Student: The target is Rap1 GTPase-GDP dissociation stimulator 1: MDNLSDTLKKLKITAADRTEGSLEGCLDCLLQALAQNNAETSEKIQGSGILQLFANLLTPQASCTAKVADIIAEVAKNEFMRIPCVDAGLISPLVQLLNSKDQEVLLQTGRALGNICYDSRKYQDIGDTFTTFKEL

The starting binder is a nanobody: QVQLVESGGGLVQPGRSLRLSCAASGYTIRNSDIAWYRQAPGKQRELVASILRGDFTVYADSVKGRFTISRDNGKNTVYLQMNSLKPEDTAVYYCNVGLKRYWGQGTQVTVSS

Co-folded model of the target and the binder:
């Protein structure tokens, strides 16, 4: 949909400027789009290049961290998105967020890591990451 | 019809242990996100522990090292082993599946001298 493409473009600008109010609205639109059609939305997210930007948004201080982790968890339900999530550098910031005292951040971070690392024996690169993750 | 039945709560002295069980029917717990929440009187329901896809686990800071969540996929049952119980662990404990969609009736845990 044209609205999704516009949201992804706006998200790139908003994430670079770190304007959190506008960022929250864009993230909500992505969550709604993932709920409507996960496969199509996940593909557009990958094609837009915003997965790498999500690594920068996964900080303990950001008010949108839980929503970003939720989006990643929803994207990683798609088995074809798991390696792209690893390649985008999302594992390290997600693992660090497992120390969060914010219940929603903790839950959504755990969901994201669990989905990314699921059945790691089918995806060798994820398998190495998952082994390190489980030892924590 | 999804049903979650918690059991194993009770009154115990500080430092003791309890094991909670949550038997699920109408919902398959294999590869699902499952959580224990608790609610003390006058407080909001809070996350205690979750066992997630791939058996990855997360714990609230207040229970790390003392509580262990696990599941038995063959029995379609989730457990919460609670060791070194403290008075502040007193609450009704709820089993949850479906990311806050389905809840059990709750089981009371009271830790008191």
């Amino acid at each position: 949909m044209d609205n999704l493409s516009d949201t992804l473009k706006k998200l790139k600008i908003t994430a670079a400027d770190r304007t959190e109010g506008s960022l929250e609205g864009c993230l909500d639109c992505l969550l709604q789009a993932l709920a409507q059609n996960n496969a199509e939305t996940s593909e557009k997210i990958q094609g837009s290049g915003i997965l790498q930007l999500f690594a920068n948004l996964l900080t303990p201080q950001a008010s949108c961290t839980a929503k970003v982790a939720d989006i990643i968890a929803e994207v990683a339900k798609n088995e074809f998105m798991r390696i792209p999530c690893v390649d985008a550098g999302l594992i390290s910031p997600l693992v660090q967020l497992l120390n969060s005292k914010d219940q929603e951040v903790l839950l959504q971070t755990g969901r994201a890591l669990g989905n990314i690392c699921y059945d790691s024996r089918k995806y060798q690169d994820i398998g190495d990451t998952f082994t390190t993750f489980k030892e924590l | 019809q999804v049903q979650l039945v918690e059991s194993g709560g009770g009154l115990v002295q500080p430092g003791r242990s309890l094991r909670l069980s949550c038997a699920a029917s109408g919902y398959t717990i294999r590869n699902s996100d499952i959580a224990w929440y608790r609610q003390a009187p006058g407080k909001q329901r809070e996350l205690v522990a979750s066992i997630l896809r791939g058996d990855f686990t997360v714990y609230a800071d207040s229970v790390k090292g003392r509580f262990t969540i696990s599941r038995d996929n063959g029995k379609n049952t989730v457990y919460l082993q609670m060791n070194s119980l403290k008075p502040e662990d007193t609450a009704v404990y709820y089993c949850n599946v479906g990311l806050k969609r389905y809840w059990g009736q709750g089981t009371q845990v009271t830790v008191s001298s």

Where do they meet?

Tutor: On a mostly helical target surface, including Leu98, Leu106, Leu107, Gly110 and Gly114, charged Glu104 and Arg111, and Tyr118 in a loop. All structures and outcomes here are computer predictions rather than measurements. Numbering is sequential along each chain, with no antibody scheme. Each trial alters the parent, the best binder so far.

Student: What does Arg53Lys do in CDR2? The arginine lies against target Tyr118, near the like charge of target Arg82.

Tutor: Predicted binding is weaker, with no reliable pose, so arginine stays. Lysine keeps the charge, but may miss the flat guanidinium group that suits an aromatic neighbour.

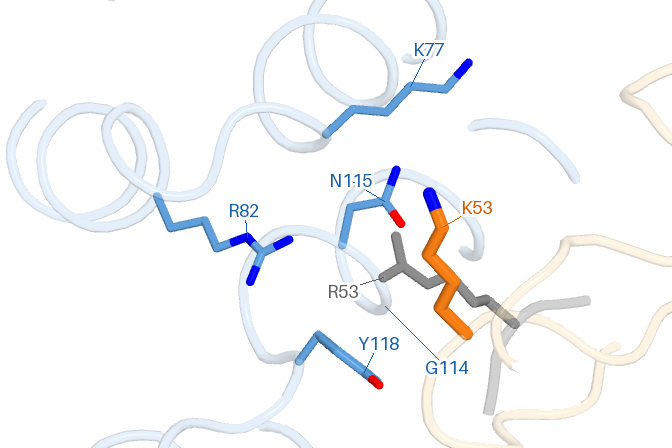
Arg53Lys near target Arg82, Asn115 and Tyr118, with the old side chain gray, the new one orange and target residues blue. Throughout, dashed lines are the polar contacts of just the one model drawn; the description keeps to bonds found in a majority of the models.

Student: And Asn31Tyr in CDR1? The asparagine touches target Tyr118 and hydrogen-bonds to it.

Tutor: It is predicted to diminish binding and is dropped. The placement is uncertain, but a bulky ring may be unable to reproduce that short polar contact.

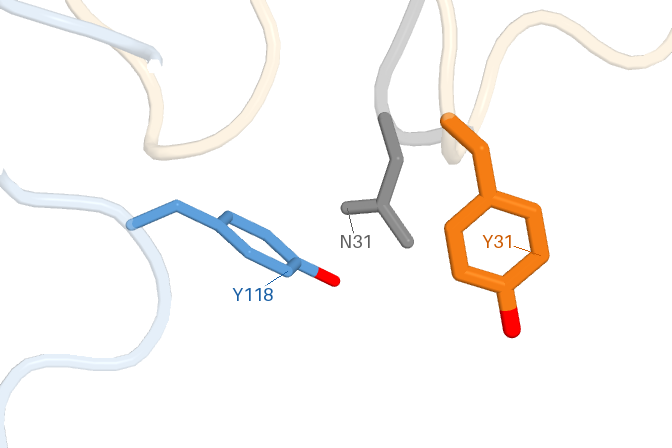
Asn31Tyr, laid onto the parent's pose, beside target Tyr118.

Student: In CDR3, Leu99 rests against target Arg111. What about Leu99Tyr?

Tutor: This comes out ahead in the prediction and becomes the parent. Tyrosine still meets Arg111 and adds a hydrogen bond to target Gln108, while binder Leu52 and Phe56 gain contact with target Leu107 and Leu106, respectively. These gains apparently outweigh losing a backbone hydrogen bond to target Gln103 and salt bridges to target Lys101 and Glu104.

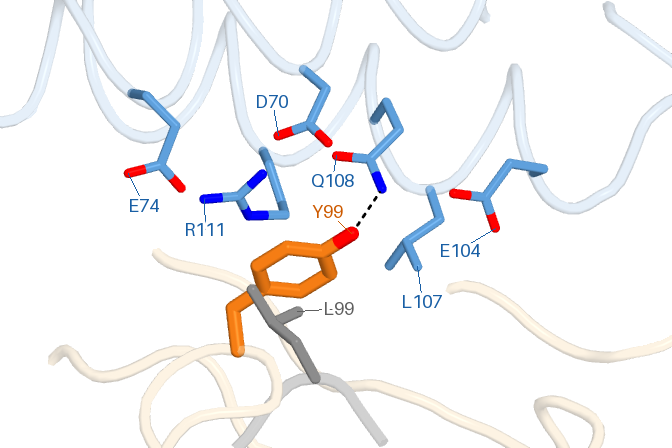
Leu99Tyr with target Glu104, Leu107, Gln108 and Arg111.

Student: What if that tyrosine, with its contacts to target Gln108 and Arg111, gives way in Tyr99Trp?

Tutor: Predicted binding is much weaker and no dependable pose emerges. Tryptophan is wider and lacks the hydroxyl, either of which could matter. Tyr99 stays.

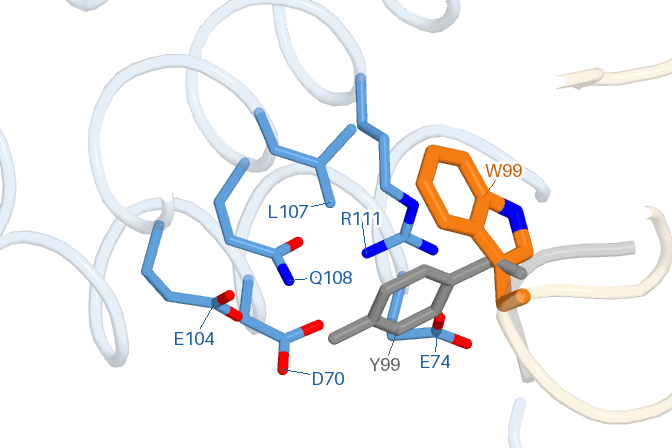
Tyr99Trp with target Glu104, Leu107, Gln108 and Arg111.

Student: How do Leu52Phe and Tyr59Asn fare together in CDR2? Leu52 covers target Leu107, Gly110 and Arg111, while Tyr59 only grazes target Gln103.

Tutor: The pair is predicted to boost binding, and both carry forward. Phe52 covers the same patch, and Asn59 just brushes target Leu106. The bonds to target Gln103 and Lys101 return, though binder Tyr99 leaves target Arg111. A flat ring may suit the surface over glycine, but this trial cannot divide the credit.

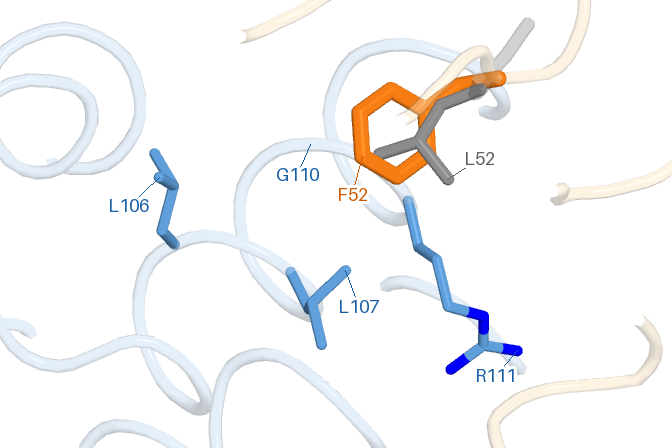
Leu52Phe with target Leu106, Leu107, Gly110 and Arg111.

Student: Next come Ser50Glu and Phe52Ala. Ser50, also in CDR2, hardly reaches target Leu107, and Phe52 covers the patch around target Gly110.

Tutor: This is a far poorer predicted binder, without a trustworthy pose, and neither is kept. Removing the ring or putting a charge beside leucine could each be responsible.

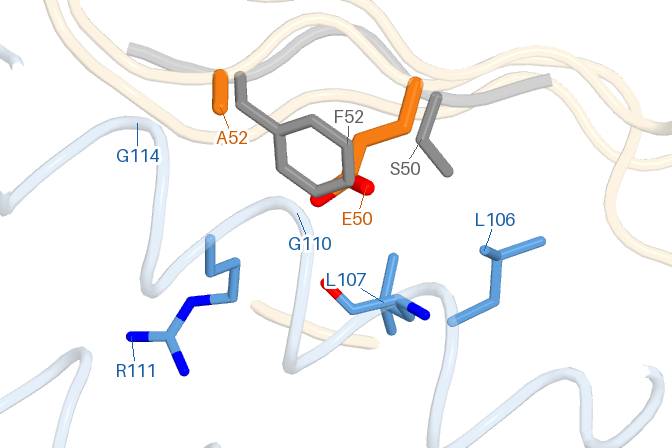
Ser50Glu and Phe52Ala with target Leu107, Gly110 and Arg111.

Student: What about Phe52Arg alone, at the contact with target Leu107, Gly110 and Arg111?

Tutor: It is predicted to be very harmful, and the binder has no clear placement. A positive charge probably suits neither the nonpolar patch nor neighbouring Arg111. Phe52 remains.

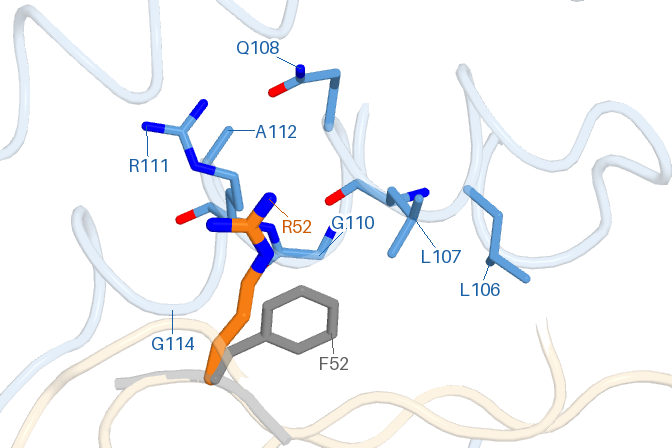
Phe52Arg, laid onto the parent's pose, near target Leu107, Gly110 and Arg111.

Student: And Phe52Gln with Phe56Tyr? Phe52 sits over target Gly110, and its CDR2 neighbour Phe56 touches target Leu98, Gly110, Phe130 and Lys134.

Tutor: The pair falls far behind in the prediction, so the parent stands. No pose is convincing. Both replacements add polarity to largely nonpolar contacts, but their effects cannot be separated here.

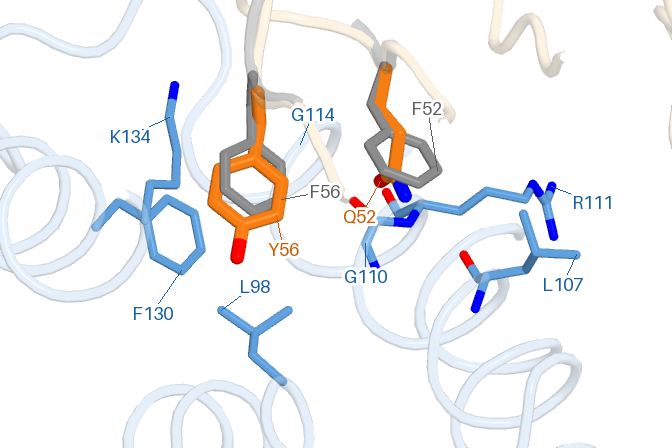
Phe52Gln and Phe56Tyr, laid onto the parent's pose, near target Leu98, Leu107, Gly110 and Phe130.

Student: Phe52Tyr adds a hydroxyl to the ring lying on target Leu107, Gly110 and Arg111. What happens?

Tutor: Predicted binding is weaker, and phenylalanine stays. Tyrosine keeps Gly110 and Arg111, but trades packing against Leu107 for a hydrogen bond to its backbone. That bond may not repay the cost of taking the hydroxyl out of water.

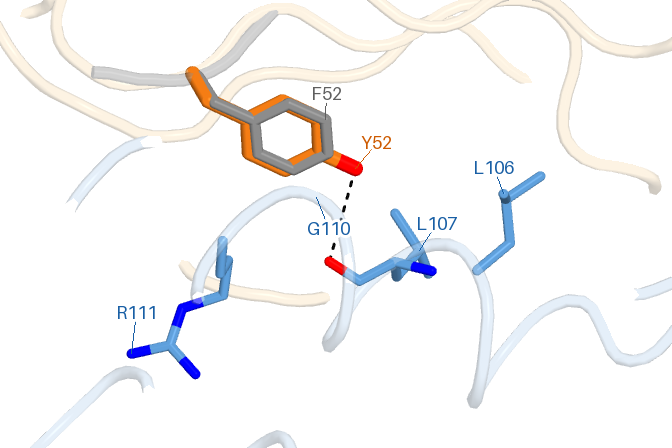
Phe52Tyr with target Leu106, Leu107, Gly110 and Arg111.

Student: Binder Asn59 only brushes target Leu106. What does Asn59Trp do?

Tutor: It is predicted to be harmless but no help, so Asn59 remains. Even tryptophan scarcely reaches Leu106, suggesting that this position lies at the edge of the interface.

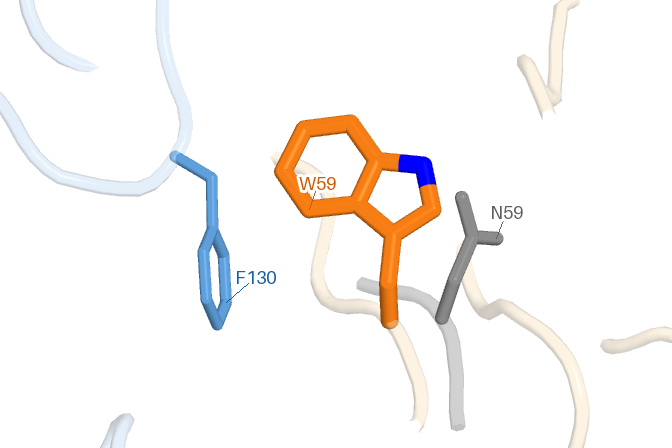
Asn59Trp with target Phe130.

Student: And Ser50Met, where the serine makes only glancing contact with target Leu107?

Tutor: Predicted binding drops sharply, and the parent is unchanged. With no reliable pose, there are no contacts to explain it. A nonpolar side chain near leucine is evidently not enough.

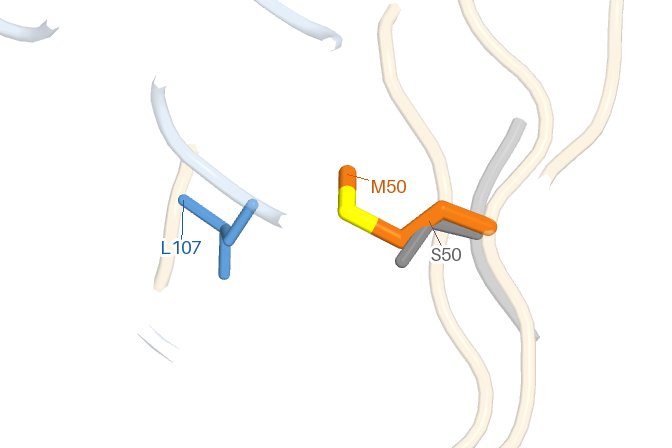
Ser50Met beside target Leu107.

Student: What about Phe56Tyr by itself? The ring starts against target Leu98, Gly110, Phe130 and Lys134.

Tutor: It comes out behind in the prediction and is discarded. Tyrosine keeps Phe130 but moves to target Gly114, Cys117 and Gly127, while binder Phe52 also reaches Phe130. The hydroxyl may be unwelcome near Leu98, pushing the ring to a less suitable spot.

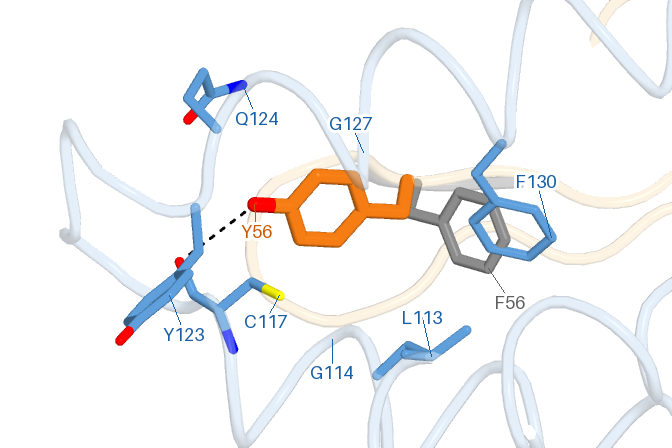
Phe56Tyr with target Gly114, Cys117, Gly127 and Phe130.

Student: Phe52Leu restores the original residue over target Leu107, Gly110 and Arg111. How does it fare?

Tutor: It is a poorer predicted binder, so Phe52 stays. The pose shifts, leucine loses Leu107, and binder Leu47 parts from target Gln103. At Arg111, binder Tyr99 gains packing while binder Asp33 loses it. This isolates position 52 and suggests that phenylalanine contributed to the earlier paired gain.

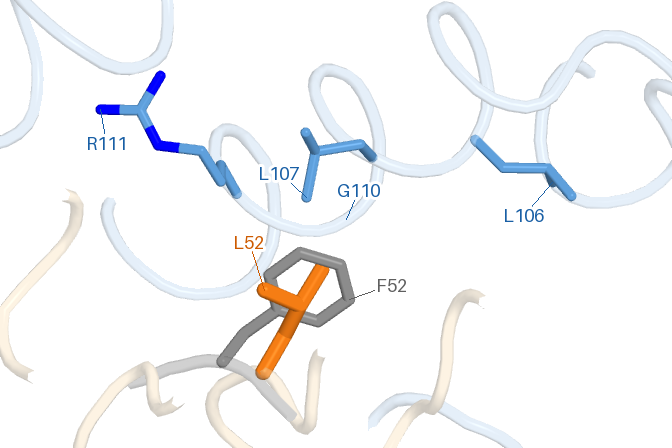
Phe52Leu with target Leu106, Leu107, Gly110 and Arg111.

Student: What does Ser50Tyr make of serine's faint contact with target Leu107?

Tutor: Predicted binding is about the same, and serine is retained. Tyrosine lies against target Leu107 and Arg111, and binder Tyr99 regains Arg111. However, binder Asp33 loses its packing there, and the bonds to target Gln103 and Lys101 disappear. Gains and losses seem to cancel.

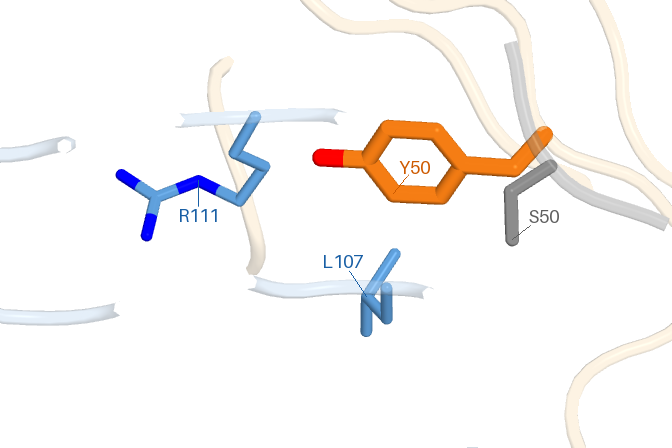
Ser50Tyr with target Leu107 and Arg111.

Student: And Ser50Gly, removing the side chain that skims target Leu107?

Tutor: Predicted binding is much stronger, making this the parent. Glycine has no consistent target contact, but binder Arg53 now lies against target Asn115. Added backbone freedom may let CDR2 settle differently. Size alone cannot explain it, since tyrosine is tolerated and methionine is not.

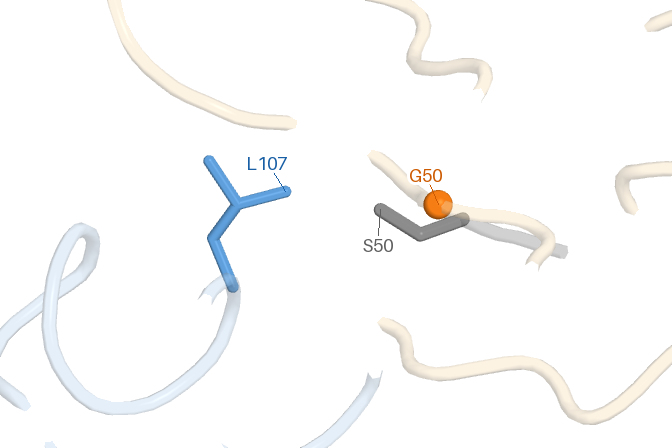
Ser50Gly beside target Leu107.

Student: In this parent, Phe56 touches target Leu98, Gly110, Leu113 and Gly114. What about Phe56Pro?

Tutor: It is predicted to diminish binding greatly and is dropped. Proline meets target Phe130 and Lys134 instead. Binder Arg53 loses its packing and hydrogen bond with target Asn115, and binder Tyr99 stops packing against target Glu104. Proline probably cannot fill the ring's place, and may also distort the loop.

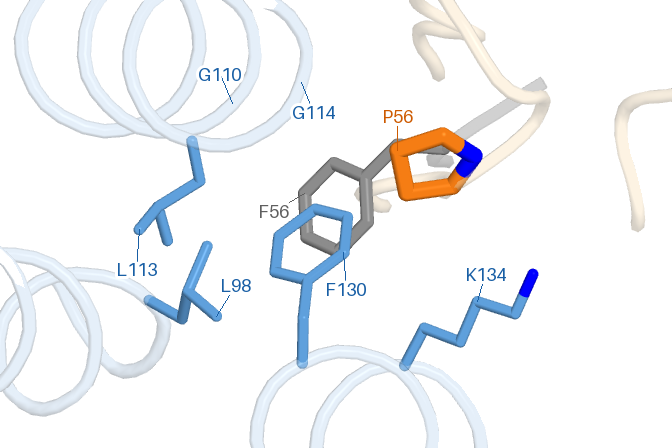
Phe56Pro with target Leu98, Gly110, Leu113, Gly114, Phe130 and Lys134.

Student: How about Asn31Ile with Phe56Tyr? Asn31 hydrogen-bonds to target Tyr118, and Phe56 occupies the patch by target Leu98 and Leu113.

Tutor: Together they are predicted to be very harmful, and neither is kept. Isoleucine touches Tyr118 without the hydrogen bond, and tyrosine again moves toward target Cys117 and Gly127. Binder Tyr99 gains target Arg111, but binder Arg53 loses its bond to target Asn115. Phe56Tyr alone is unfavourable in an earlier parent, so isoleucine's share is unclear.

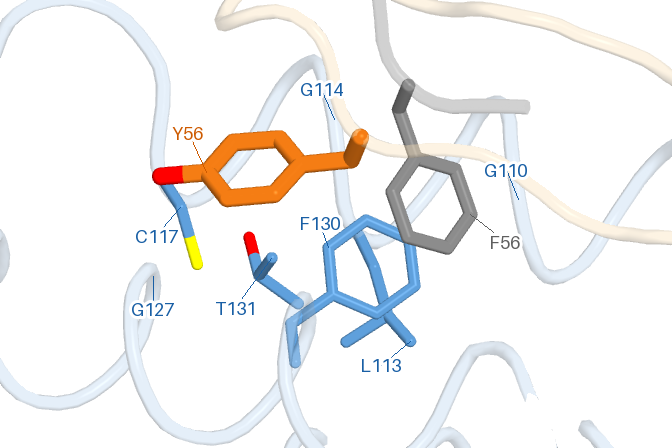
Phe56Tyr with target Gly110, Leu113, Gly114, Cys117, Gly127 and Phe130.

Student: And Asp33Gly with Tyr99Phe? Asp33 in CDR1 forms a salt bridge with target Arg111. Tyr99 now hydrogen-bonds to target Glu104 and Gln108 and lies against Glu104 and Leu107.

Tutor: The pair comes out far behind in the prediction, and the parent stands. Glycine makes no lasting contact, phenylalanine touches target Leu107 and Arg111 without hydrogen bonds, and binder Arg53 leaves target Asn115. The lost polar contacts are a likely cause, though neither replacement is tested alone.

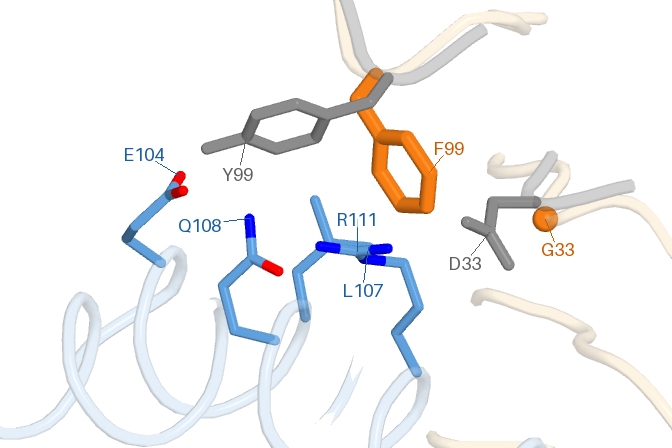
Asp33Gly and Tyr99Phe with target Glu104, Leu107, Gln108 and Arg111.

Student: Which design is best overall?

Tutor: The one carrying Ser50Gly, Leu52Phe, Tyr59Asn and Leu99Tyr. It has a confidently modelled interface and far stronger predicted binding than the start.

Its sequence is: QVQLVESGGGLVQPGRSLRLSCAASGYTIRNSDIAWYRQAPGKQRELVAGIFRGDFTVNADSVKGRFTISRDNGKNTVYLQMNSLKPEDTAVYYCNVGYKRYWGQGTQVTVSS

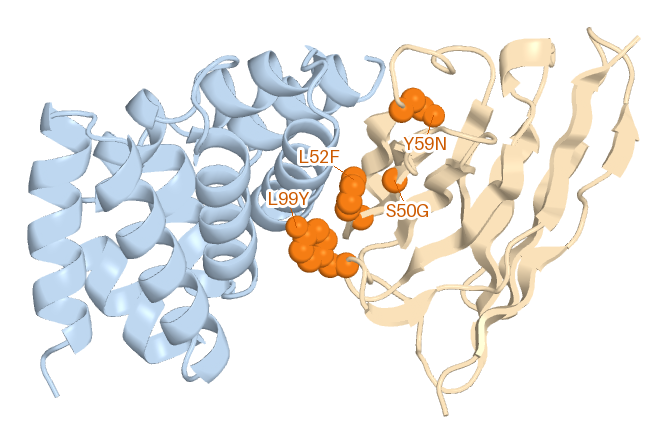
The final complex, with the target pale blue, the binder pale orange and side chains that differ from the start as orange spheres.

Student: So what does this target want from a binder?

Tutor: The predictions favor a nonpolar centre with polar contacts around it. Binder positions 52 and 56 do best with phenylalanine, the first over target Leu107, Gly110 and Arg111, the second over target Leu98, Gly110, Leu113 and Gly114. Position 50 does best as glycine, while 59 seems permissive.

Around that centre, they favor binder Tyr99 bonding to target Glu104 and Gln108, binder Asn31 at target Tyr118, and binder Arg53 at target Asn115 and Tyr118. The salt bridge from binder Asp33 to target Arg111 looks worth keeping, though it is never tested alone. Binder Leu47, Val58 and Lys100 also make contacts, but are never varied.

The predictions argue against a hydroxyl on either phenylalanine, arginine or leucine at 52, proline at 56, methionine at 50, tryptophan at 99, tyrosine at 31 and lysine at 53.